# Fitting a nanobody to a helix-turn-helix protein

The site on this helix-turn-helix domain-containing protein poses a problem of mixed chemistry. Greasy helical surfaces lie beside charged side chains and glycines that leave the backbone exposed, so a binder must cover nonpolar surface without stranding polar groups. All structures and outcomes here are computed, and experiments might tell a different story.

Target: METYNPSTLLDEIQGLREEVRQVADFIKELKREYSVLEEKIELNSSDVMRLLGISKASLARWRDANAVPYRYVSCNHVLYPFKGLYIAVKSGRVTFKGFRRIEALQRLNAYKDGILKGYLGEDAQNLFEEL

Starting nanobody: QVQLAESGGGLVQAGGSLRLSCAASGRTSLIQGMGWFRQAPGKERDFVAGIFWFNGNTYYADSVKGRFTITRDNYKNTLYLQMDSLKPEDTAVYYCKGLVFNLDEPRLEGVWGQGTLVTVSS

Co-folded model of the target and the binder:
């Protein structure tokens, strides 16, 4: 049975506002954590080449031109930060004959999503069971 | 192009310990996580424990929490399952499962090992 007492209604409204604020705070924290994790994603040369459909020579030219961010782990081991690679493809800073730009971005996003699926915690066991 | 090979199974008395290994080979950079399942005779294959490569988070089935420990060797791409305080109900074929990214059709896929038998006697 619904009660239309003005003070009870005010309490319900204030309670709902607090719940909305808590959800908003939670979403803001999730976005910040997701952004921090995305910054840590790196790809090796072989995965970049296959994911984008480009040659070893093309990737080397991108490094020589400083068109994508990269770092050496050791001699002949190069890692490419995902975010910088994504931006370079999206902005058109790099051009290539592999996959078209839209498809390349979709493939990069699928790679990111695959890495980050396990981080959310609530899906971890389910992910192992489903796949 | 990822292959998984389990080892370390065998016969052990109740209360004993075993350590299972799962060695990954091939394009191991595509592995995003690995875990263990087990299948007792006449039963479904059940999740035991898992770990994600990216963040190192570990997960355990309730039936093994506190007794089993999953770890990995970053350099060898090898997954371990330390099984302590073993019980007869832990008797099963233990399977390693890898969550492997498919670069050609970009998505996460499951890959299974061949399994290793663990028998826990009374």
């Amino acid at each position: 049975m619904e009660t239309y007492n003005p003070s009870t209604l005010l309490d319900e409204i204030q309670g709902l506002r607090e719940e909305v604020r808590q959800v908003a705070d939670f979403i803001k924290e999730l976005k910040r954590e997701y952004s921090v994790l995305e910054e840590k994603i790196e790809l090796n040369s072989s995965d970049v080449m296959r994911l984008l459909g480009i040659s070893k020579a093309s990737l080397a030219r991108w490094r020589d031109a400083n068109a994508v961010p990269y770092r050496y782990v050791s001699c002949n081991h190069v890692l490419y930060p995902f975010k910088g690679l994504y931006i370079a493809v999206k902005s058109g800073r790099v051009t290539f004959k592999g996959f078209r730009r839209i498809e390349a971005l979709q493939r990069l996003n699928a790679y990111k999503d695959g890495i980050l699926k396990g981080y959310l915690g609530e899906d971890a066991q389910n992910l192992f069971e489903e796949l | 192009q990822v292959q998984l090979a389990e080892s370390g199974g065998g016969l052990v008395q109740a209360g004993g310990s075993l350590r299972l290994s799962c060695a990954a080979s091939g394009r191991t950079s595509l592995i995003q996580g690995m875990g263990w399942f087990r299948q007792a005779p006449g039963k479904e294959r059940d999740f035991v424990a898992g770990i994600f490569w990216f963040n190192g988070n570990t997960y355990y089935a309730d039936s093994v929490k506190g007794r089993f420990t999953i770890t990995r060797d970053n350099y060898k791409n090898t997954l371990y399952l330390q099984m302590d305080s073993l019980k007869p109900e832990d008797t099963a074929v233990y399977y390693c499962k890898g969550l492997v990214f498919n670069l050609d059709e970009p998505r996460l896929e499951g890959v299974w090992g061949q399994g290793t038998l663990v028998t826990v006697s009374s």

Numbering is sequential along each chain and follows no antibody scheme. Every mutation is in the binder, and each variant is built on and compared with the incumbent, the best design so far.

## Nonpolar contacts in the binding loops

So here's the deal with the variant carrying p.Ser29Lys and p.Leu99Trp: it is predicted to bind far worse than the starting design. In that design, CDR1's Ser29 hydrogen-bonds to target Asn44 and Asp47, while CDR3's Leu99 rests against target Leu127, Phe128 and Leu131. Both replacements are larger and may not fit, but the variant has no reliable docked structure, and neither can be singled out.

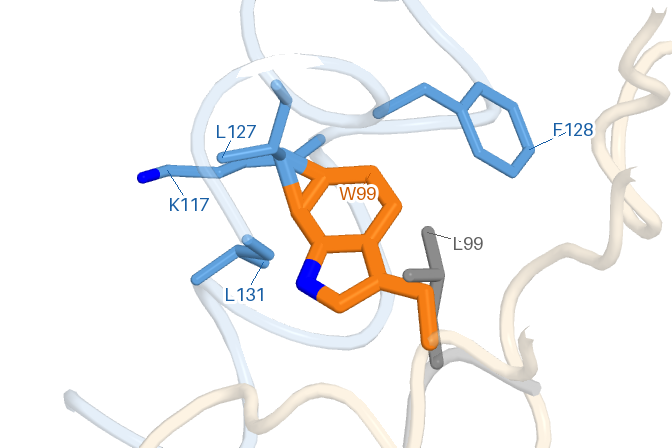
The p.Leu99Trp site near target Lys117, Leu127, Phe128 and Leu131, with the old side chain gray, the new one orange and target residues blue. The close-ups each come from a single predicted structure, whose polar contacts are dashed; only those that persist from model to model count as bonds in the text.

Combining p.Phe52Asp with p.Pro106Gly gives a variant expected to bind much less strongly than the incumbent. CDR2's Phe52 lies against target Gly118, Ala124, Leu127 and Phe128, and CDR3's Pro106 against target Arg107. No dependable binding arrangement emerges. Burying a carboxylate in nonpolar surroundings could be costly, as could loosening the loop with glycine.

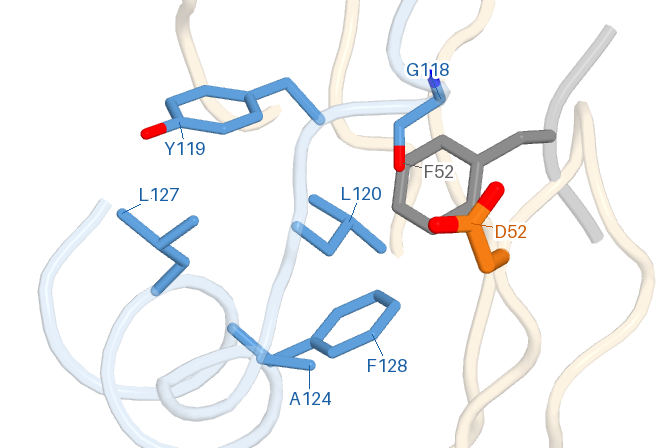
The p.Phe52Asp site with target Gly118, Ala124, Leu127 and Phe128.

Next to the incumbent, the variant with p.Phe101Leu and p.Leu103Thr is predicted to bind far worse. In CDR3, Phe101 covers target Ala110, Tyr111 and Gly114, while Leu103 meets target Asp47, Arg50 and Leu51. Both mutations remove nonpolar surface, a plausible cause, although the variant's placement is too uncertain to show which contacts suffer.

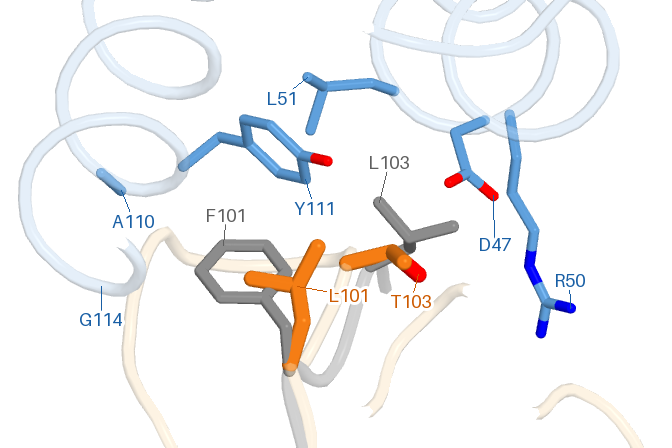
The p.Leu103Thr and p.Phe101Leu variant laid onto the earlier pose, near target Asp47, Arg50, Leu51, Ala110 and Tyr111.

## Around target Ile115 and the neighboring turn

The mutation p.Gln32Ile is a predicted gain for binding. This CDR1 position touches target Ile115 both before and after the change. The partner is the same, so the likely benefit is a better chemical match, with hydrocarbon replacing a polar amide against an aliphatic side chain. Ile32 is carried forward.

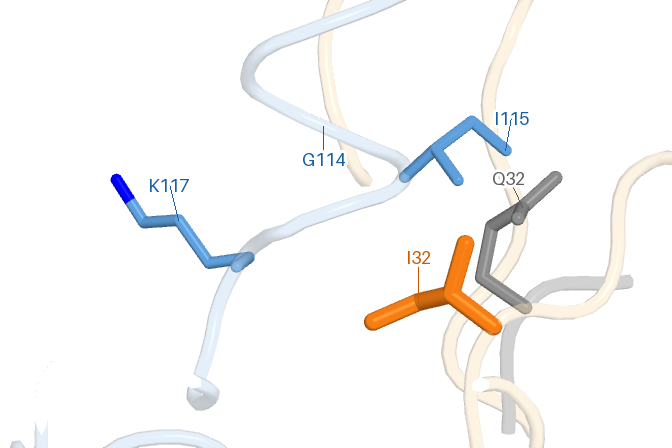
The p.Gln32Ile site with target Gly114, Ile115 and Lys117.

What happens with p.Phe54Ser and p.Tyr59Thr, both in CDR2, is that predicted binding goes up. Phe54 reaches target Leu37, Lys40, Ile41, Ile115 and Leu116, whereas Ser54 sits against target Tyr119. Where Tyr59 leans on target Ala124, Thr59 hydrogen-bonds to that residue's backbone.

Other binder residues adjust too. Ile32 gains target Lys117, Phe52 trades target Phe128 for Gly121 and Asp123, and Ser29 loses its bond to target Asp47. Smaller side chains may let CDR2 settle closer to the target's turn around Gly121, though the credit cannot be divided. Both mutations join the incumbent.

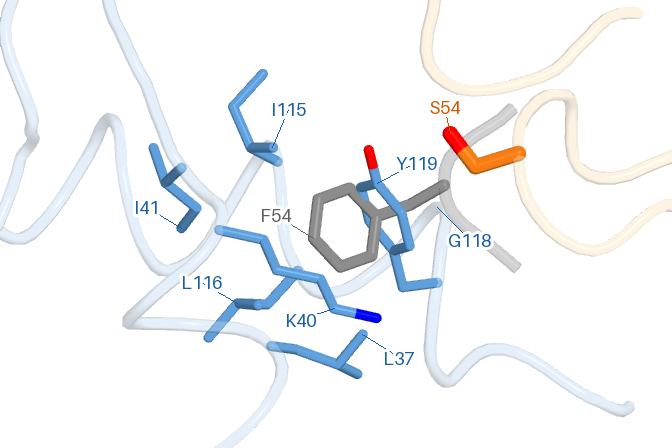
The p.Phe54Ser site with target Leu37, Lys40, Ile41, Ile115, Leu116 and Tyr119.

Once p.Phe52Thr and p.Phe101Leu are in the sequence, predicted affinity is lower. Phe52 spans target Gly121 through Ala124 and also Leu127, while Thr52 only grazes target Gly118 and Ala124. Leu101 keeps target Tyr111 and Gly114 but exchanges Ala110 for Ile115. The binder's Asn55 and Asn57 also lose their bonds to the target's Gly121 backbone, suggesting a weaker hold on the turn.

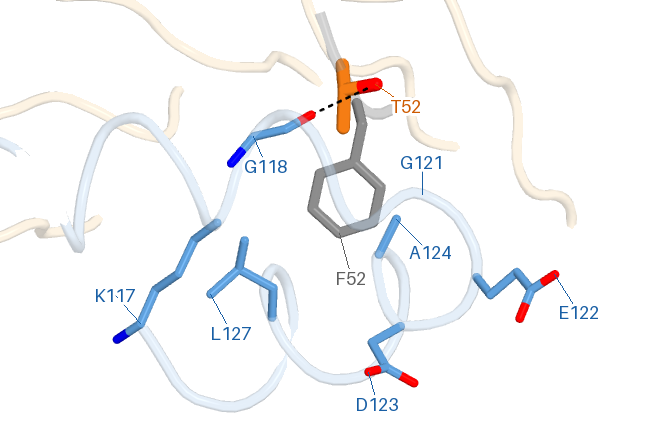
The p.Phe52Thr site with target Gly118, Gly121, Glu122, Asp123, Ala124 and Leu127.

Here's the deal with p.Ile32Ser plus p.Phe101Ile: the variant is modelled as binding far worse. Ile32's packing against target Ile115, Lys117 and Gly118 gives way to hydrogen bonds from Ser32 to the backbone of target Gly114 and Ile115. Ile101, like leucine there, shifts from target Ala110 toward Ile115, and the binder's Phe52 and Ser54 slip off the turn. The new hydrogen bonds apparently do not make up for the disturbed packing.

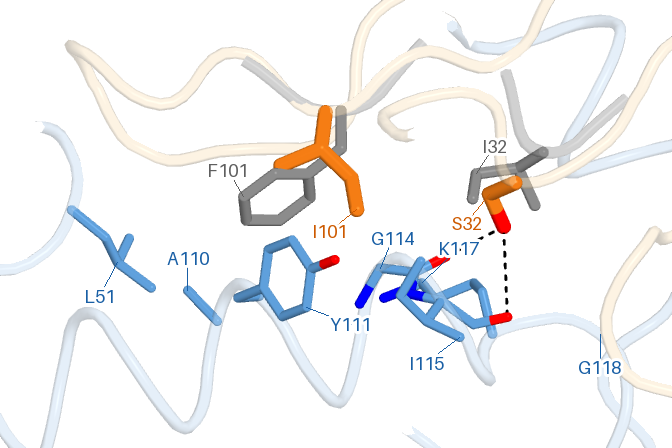
The p.Phe101Ile and p.Ile32Ser sites with target Ala110, Tyr111, Gly114, Ile115, Lys117 and Gly118.

## CDR3 along the helix bearing target Arg107

When p.Phe101Tyr is assessed alone, the variant is expected to bind much less strongly than the incumbent. Phe101's seat on target Ala110, Tyr111 and Gly114 is replaced by no trustworthy pose. Since tyrosine adds only a hydroxyl, the ring's tip may lie where there is neither room nor a partner for a polar group.

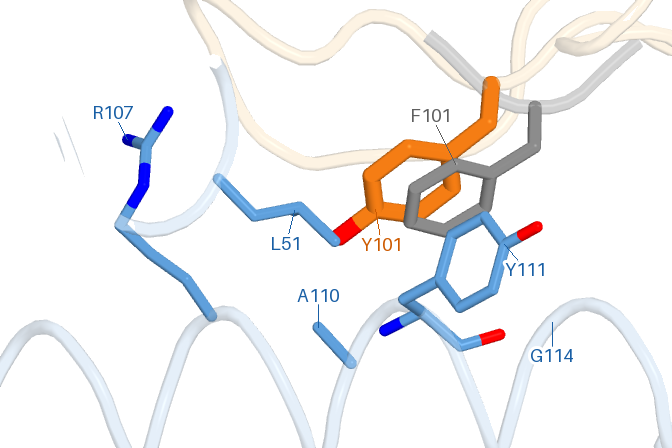
The p.Phe101Tyr site with target Leu51, Arg107, Ala110, Tyr111 and Gly114.

Next to the incumbent, the p.Pro106Val variant is predicted to bind about equally well. Pro106 touches target Leu51 and Arg107, and Val106 touches Arg107 and Ala110. Elsewhere, the binder's Ser29 regains its bond to target Asp47, while Asn55 and Asn57 lose theirs to target Gly121. Another compact nonpolar residue seems able to serve here, but the incumbent keeps proline.

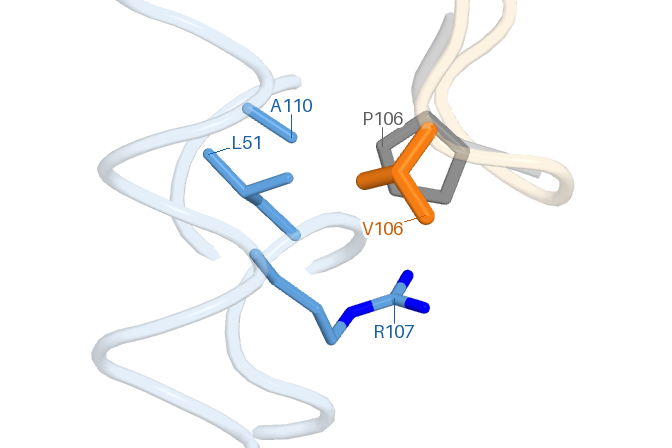
The p.Pro106Val site with target Leu51, Arg107 and Ala110.

## The target's C-terminal helix and the polar rim

The mutation p.Gly50Arg is a large predicted loss for binding. Gly50, in the binder's CDR2, is only just in contact with target Ala124 and Phe128, and the arginine variant yields no convincing complex. A residue with little contact can still matter, perhaps here by leaving room for the target's helix.

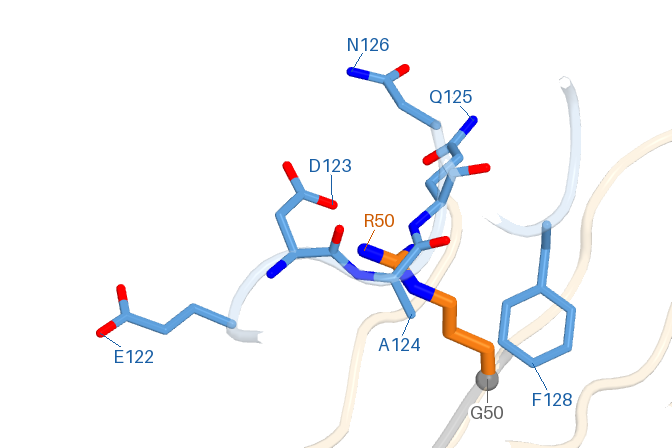
The p.Gly50Arg variant laid onto the earlier pose, near target Ala124, Gln125 and Phe128.

With p.Arg27Lys and p.Gly33Tyr in CDR1, predicted binding goes down sharply. Arg27 hydrogen-bonds to target Ser46 and forms a salt bridge with target Asp47, despite the nearby positive charge of target Arg50. Gly33 just brushes target Phe128. Lysine keeps the charge but changes the bonding geometry, and tyrosine adds considerable bulk. With the docking unresolved, either could be responsible.

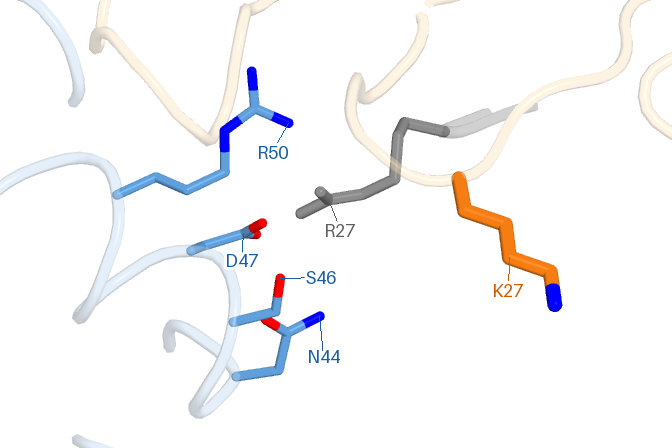
The p.Arg27Lys site, with the variant laid onto the earlier pose, near target Asn44, Ser46, Asp47 and Arg50.

Once p.Thr59Phe is in place, affinity is expected to be lower. Phe59 contacts target Ala124 but cannot make threonine's hydrogen bond to its backbone. The binder's Asn55 gains a bond to target Gly118, but Ile32 loses target Lys117, and Phe52 loses target Gly121 and Asp123. This single mutation supports the idea that a small hydroxyl-bearing residue at position 59 helps CDR2 sit close.

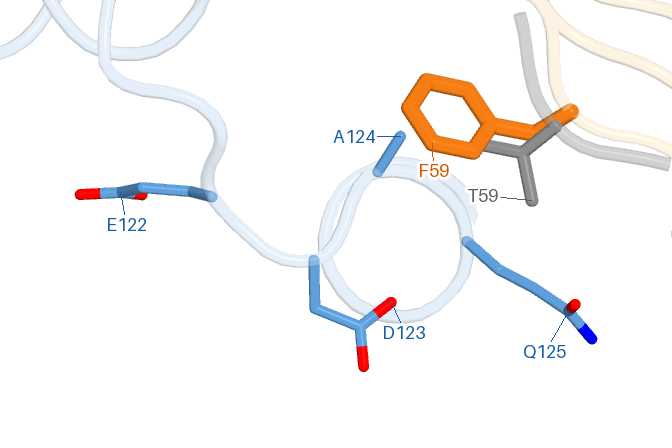
The p.Thr59Phe site with target Glu122, Asp123, Ala124 and Gln125.

## The loop tips and their helical partners

So here's the deal with p.Leu103Val and p.Asp104Arg: together they are predicted to make binding far worse. Leu103 nestles among target Asp47, Arg50, Leu51 and Tyr111, and Asp104 forms a salt bridge with target Arg50. Both hydrogen-bond through their backbones to target Arg107. The variant has no credible pose. Placing a positive charge beside target arginines is an obvious suspect, but valine's shorter reach may also contribute.

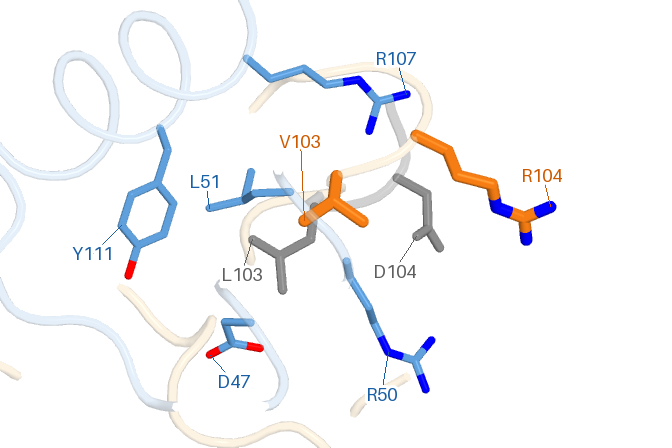
The p.Leu103Val and p.Asp104Arg sites with target Asp47, Arg50, Leu51, Arg107 and Tyr111.

Assessed together, p.Gly50Arg and p.Asn55Tyr give much weaker predicted binding than the incumbent. This time the binder's Arg50 can be placed, bonding to target Gln125 and lying against Phe128, which glycine hardly reaches. Tyr55 touches target Leu37 and Tyr119 but lacks Asn55's hydrogen bonds to the backbone of target Gly118, Tyr119 and Gly121. Those bonds may matter, but arginine alone already fares very poorly, so tyrosine's share is unknown.

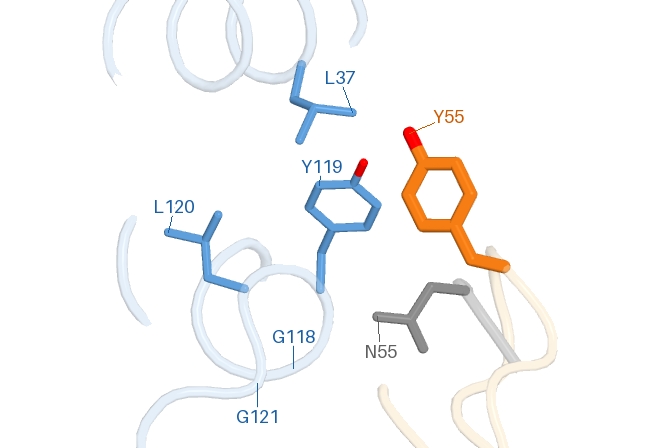
The p.Asn55Tyr site with target Leu37, Gly118, Tyr119 and Gly121.

Next to the incumbent, the variant with p.Ser29His and p.Leu103Ile is predicted to bind better. Ser29 by now scarcely reaches target Asp47, whereas the longer His29 hydrogen-bonds to both target Asn44 and Asp47. Ile103 keeps leucine's packing partners but loses the backbone bond to target Arg107, and the binder's Asp104 adds packing against target Arg50. The restored CDR1 bonds are a plausible explanation, though neither mutation is tested alone. Both are kept.

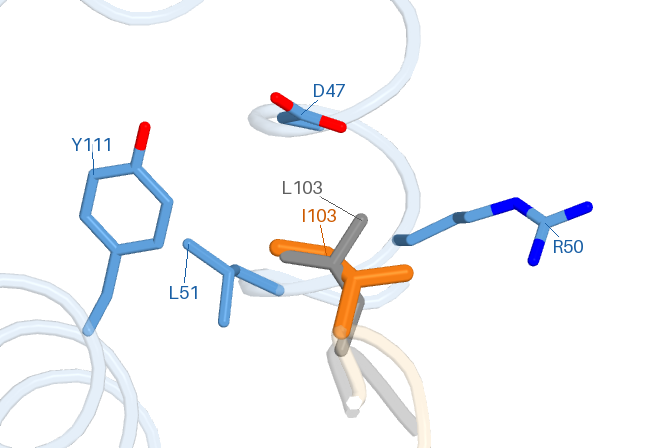
The p.Leu103Ile site with target Asp47, Arg50, Leu51 and Tyr111.

The pairing of p.Thr59Tyr and p.Pro106Gly is a large loss for predicted binding. Tyr59 still touches target Ala124 but forfeits the backbone hydrogen bond, much as phenylalanine does. Gly106 gives up proline's contacts with target Leu51 and Arg107 and only skims Ala110. The binder's Ile103 recovers a backbone bond to target Arg107, but Phe52 and Asn55 lose packing around the turn. Both mutations may contribute.

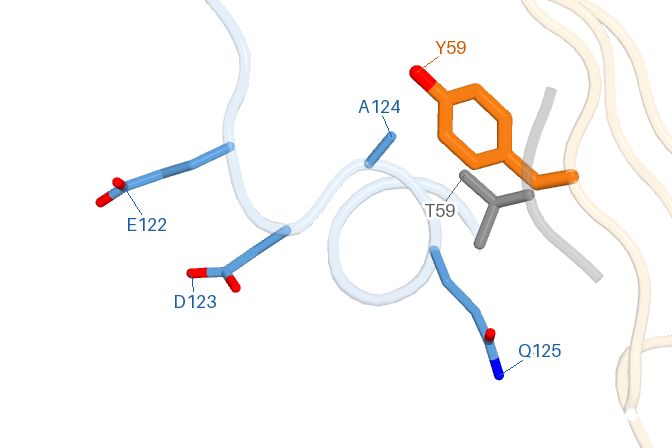
The p.Thr59Tyr site with target Glu122, Asp123, Ala124 and Gln125.

What happens with p.Phe101Asp is that predicted binding falls steeply. In the incumbent, Phe101 lies against target Ala110 and Tyr111, while the aspartate variant cannot be placed with confidence. It probably suffers both from losing the ring and from bringing a charge onto a nonpolar patch.

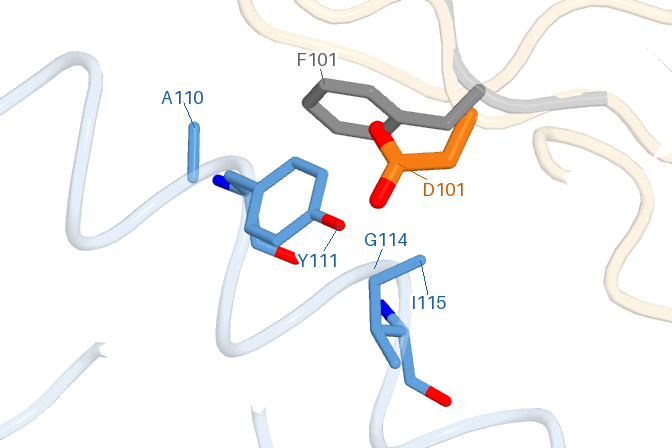
The p.Phe101Asp variant laid onto the earlier pose, near target Ala110, Tyr111, Gly114 and Ile115.

## What this target wants

The best design carries p.Ser29His, p.Gln32Ile, p.Phe54Ser, p.Tyr59Thr and p.Leu103Ile. It is predicted to bind far better than the start, with a confidently modelled interface.

Final nanobody: QVQLAESGGGLVQAGGSLRLSCAASGRTHLIIGMGWFRQAPGKERDFVAGIFWSNGNTTYADSVKGRFTITRDNYKNTLYLQMDSLKPEDTAVYYCKGLVFNIDEPRLEGVWGQGTLVTVSS

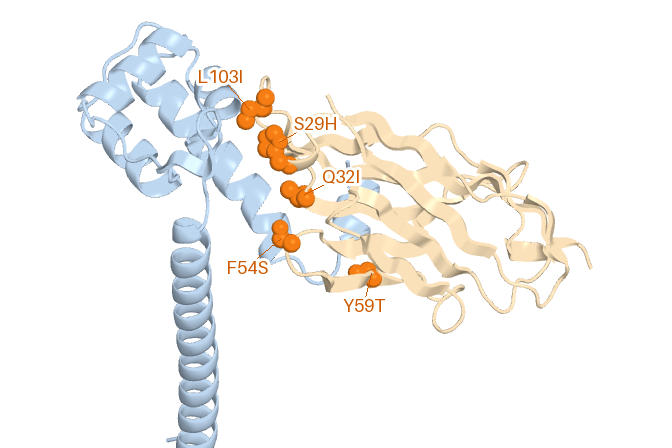
The whole final complex, with the target pale blue, the binder pale orange and side chains that differ from the start as orange spheres.

The predictions favor closely fitting nonpolar side chains along the target's helices. Binder position 101 prefers phenylalanine against target Ala110 and Tyr111, and position 32 prefers isoleucine against target Ile115. Position 103 accepts isoleucine or leucine beside target Leu51, and position 106 accepts proline or valine. The binder's Leu99 and framework residues Phe37 and Phe47 cover target Phe128, though their individual importance is untested.

At the target's turn, the favored design combines a ring at binder position 52 with small polar residues: Ser54 against target Tyr119, and Asn55, Asn57 and Thr59 bonding to exposed backbone. At the charged rim, it pairs binder Arg27 and His29 with target Asp47, and binder Asp104 with target Arg50.

The predictions argue most directly against tyrosine or aspartate at binder position 101, arginine at 50 and phenylalanine at 59. Shrinking residue 52 or 103, enlarging residue 33 or 99, reversing the charge at 104 and placing glycine at 106 also look unfavorable, although that evidence comes only from paired mutations.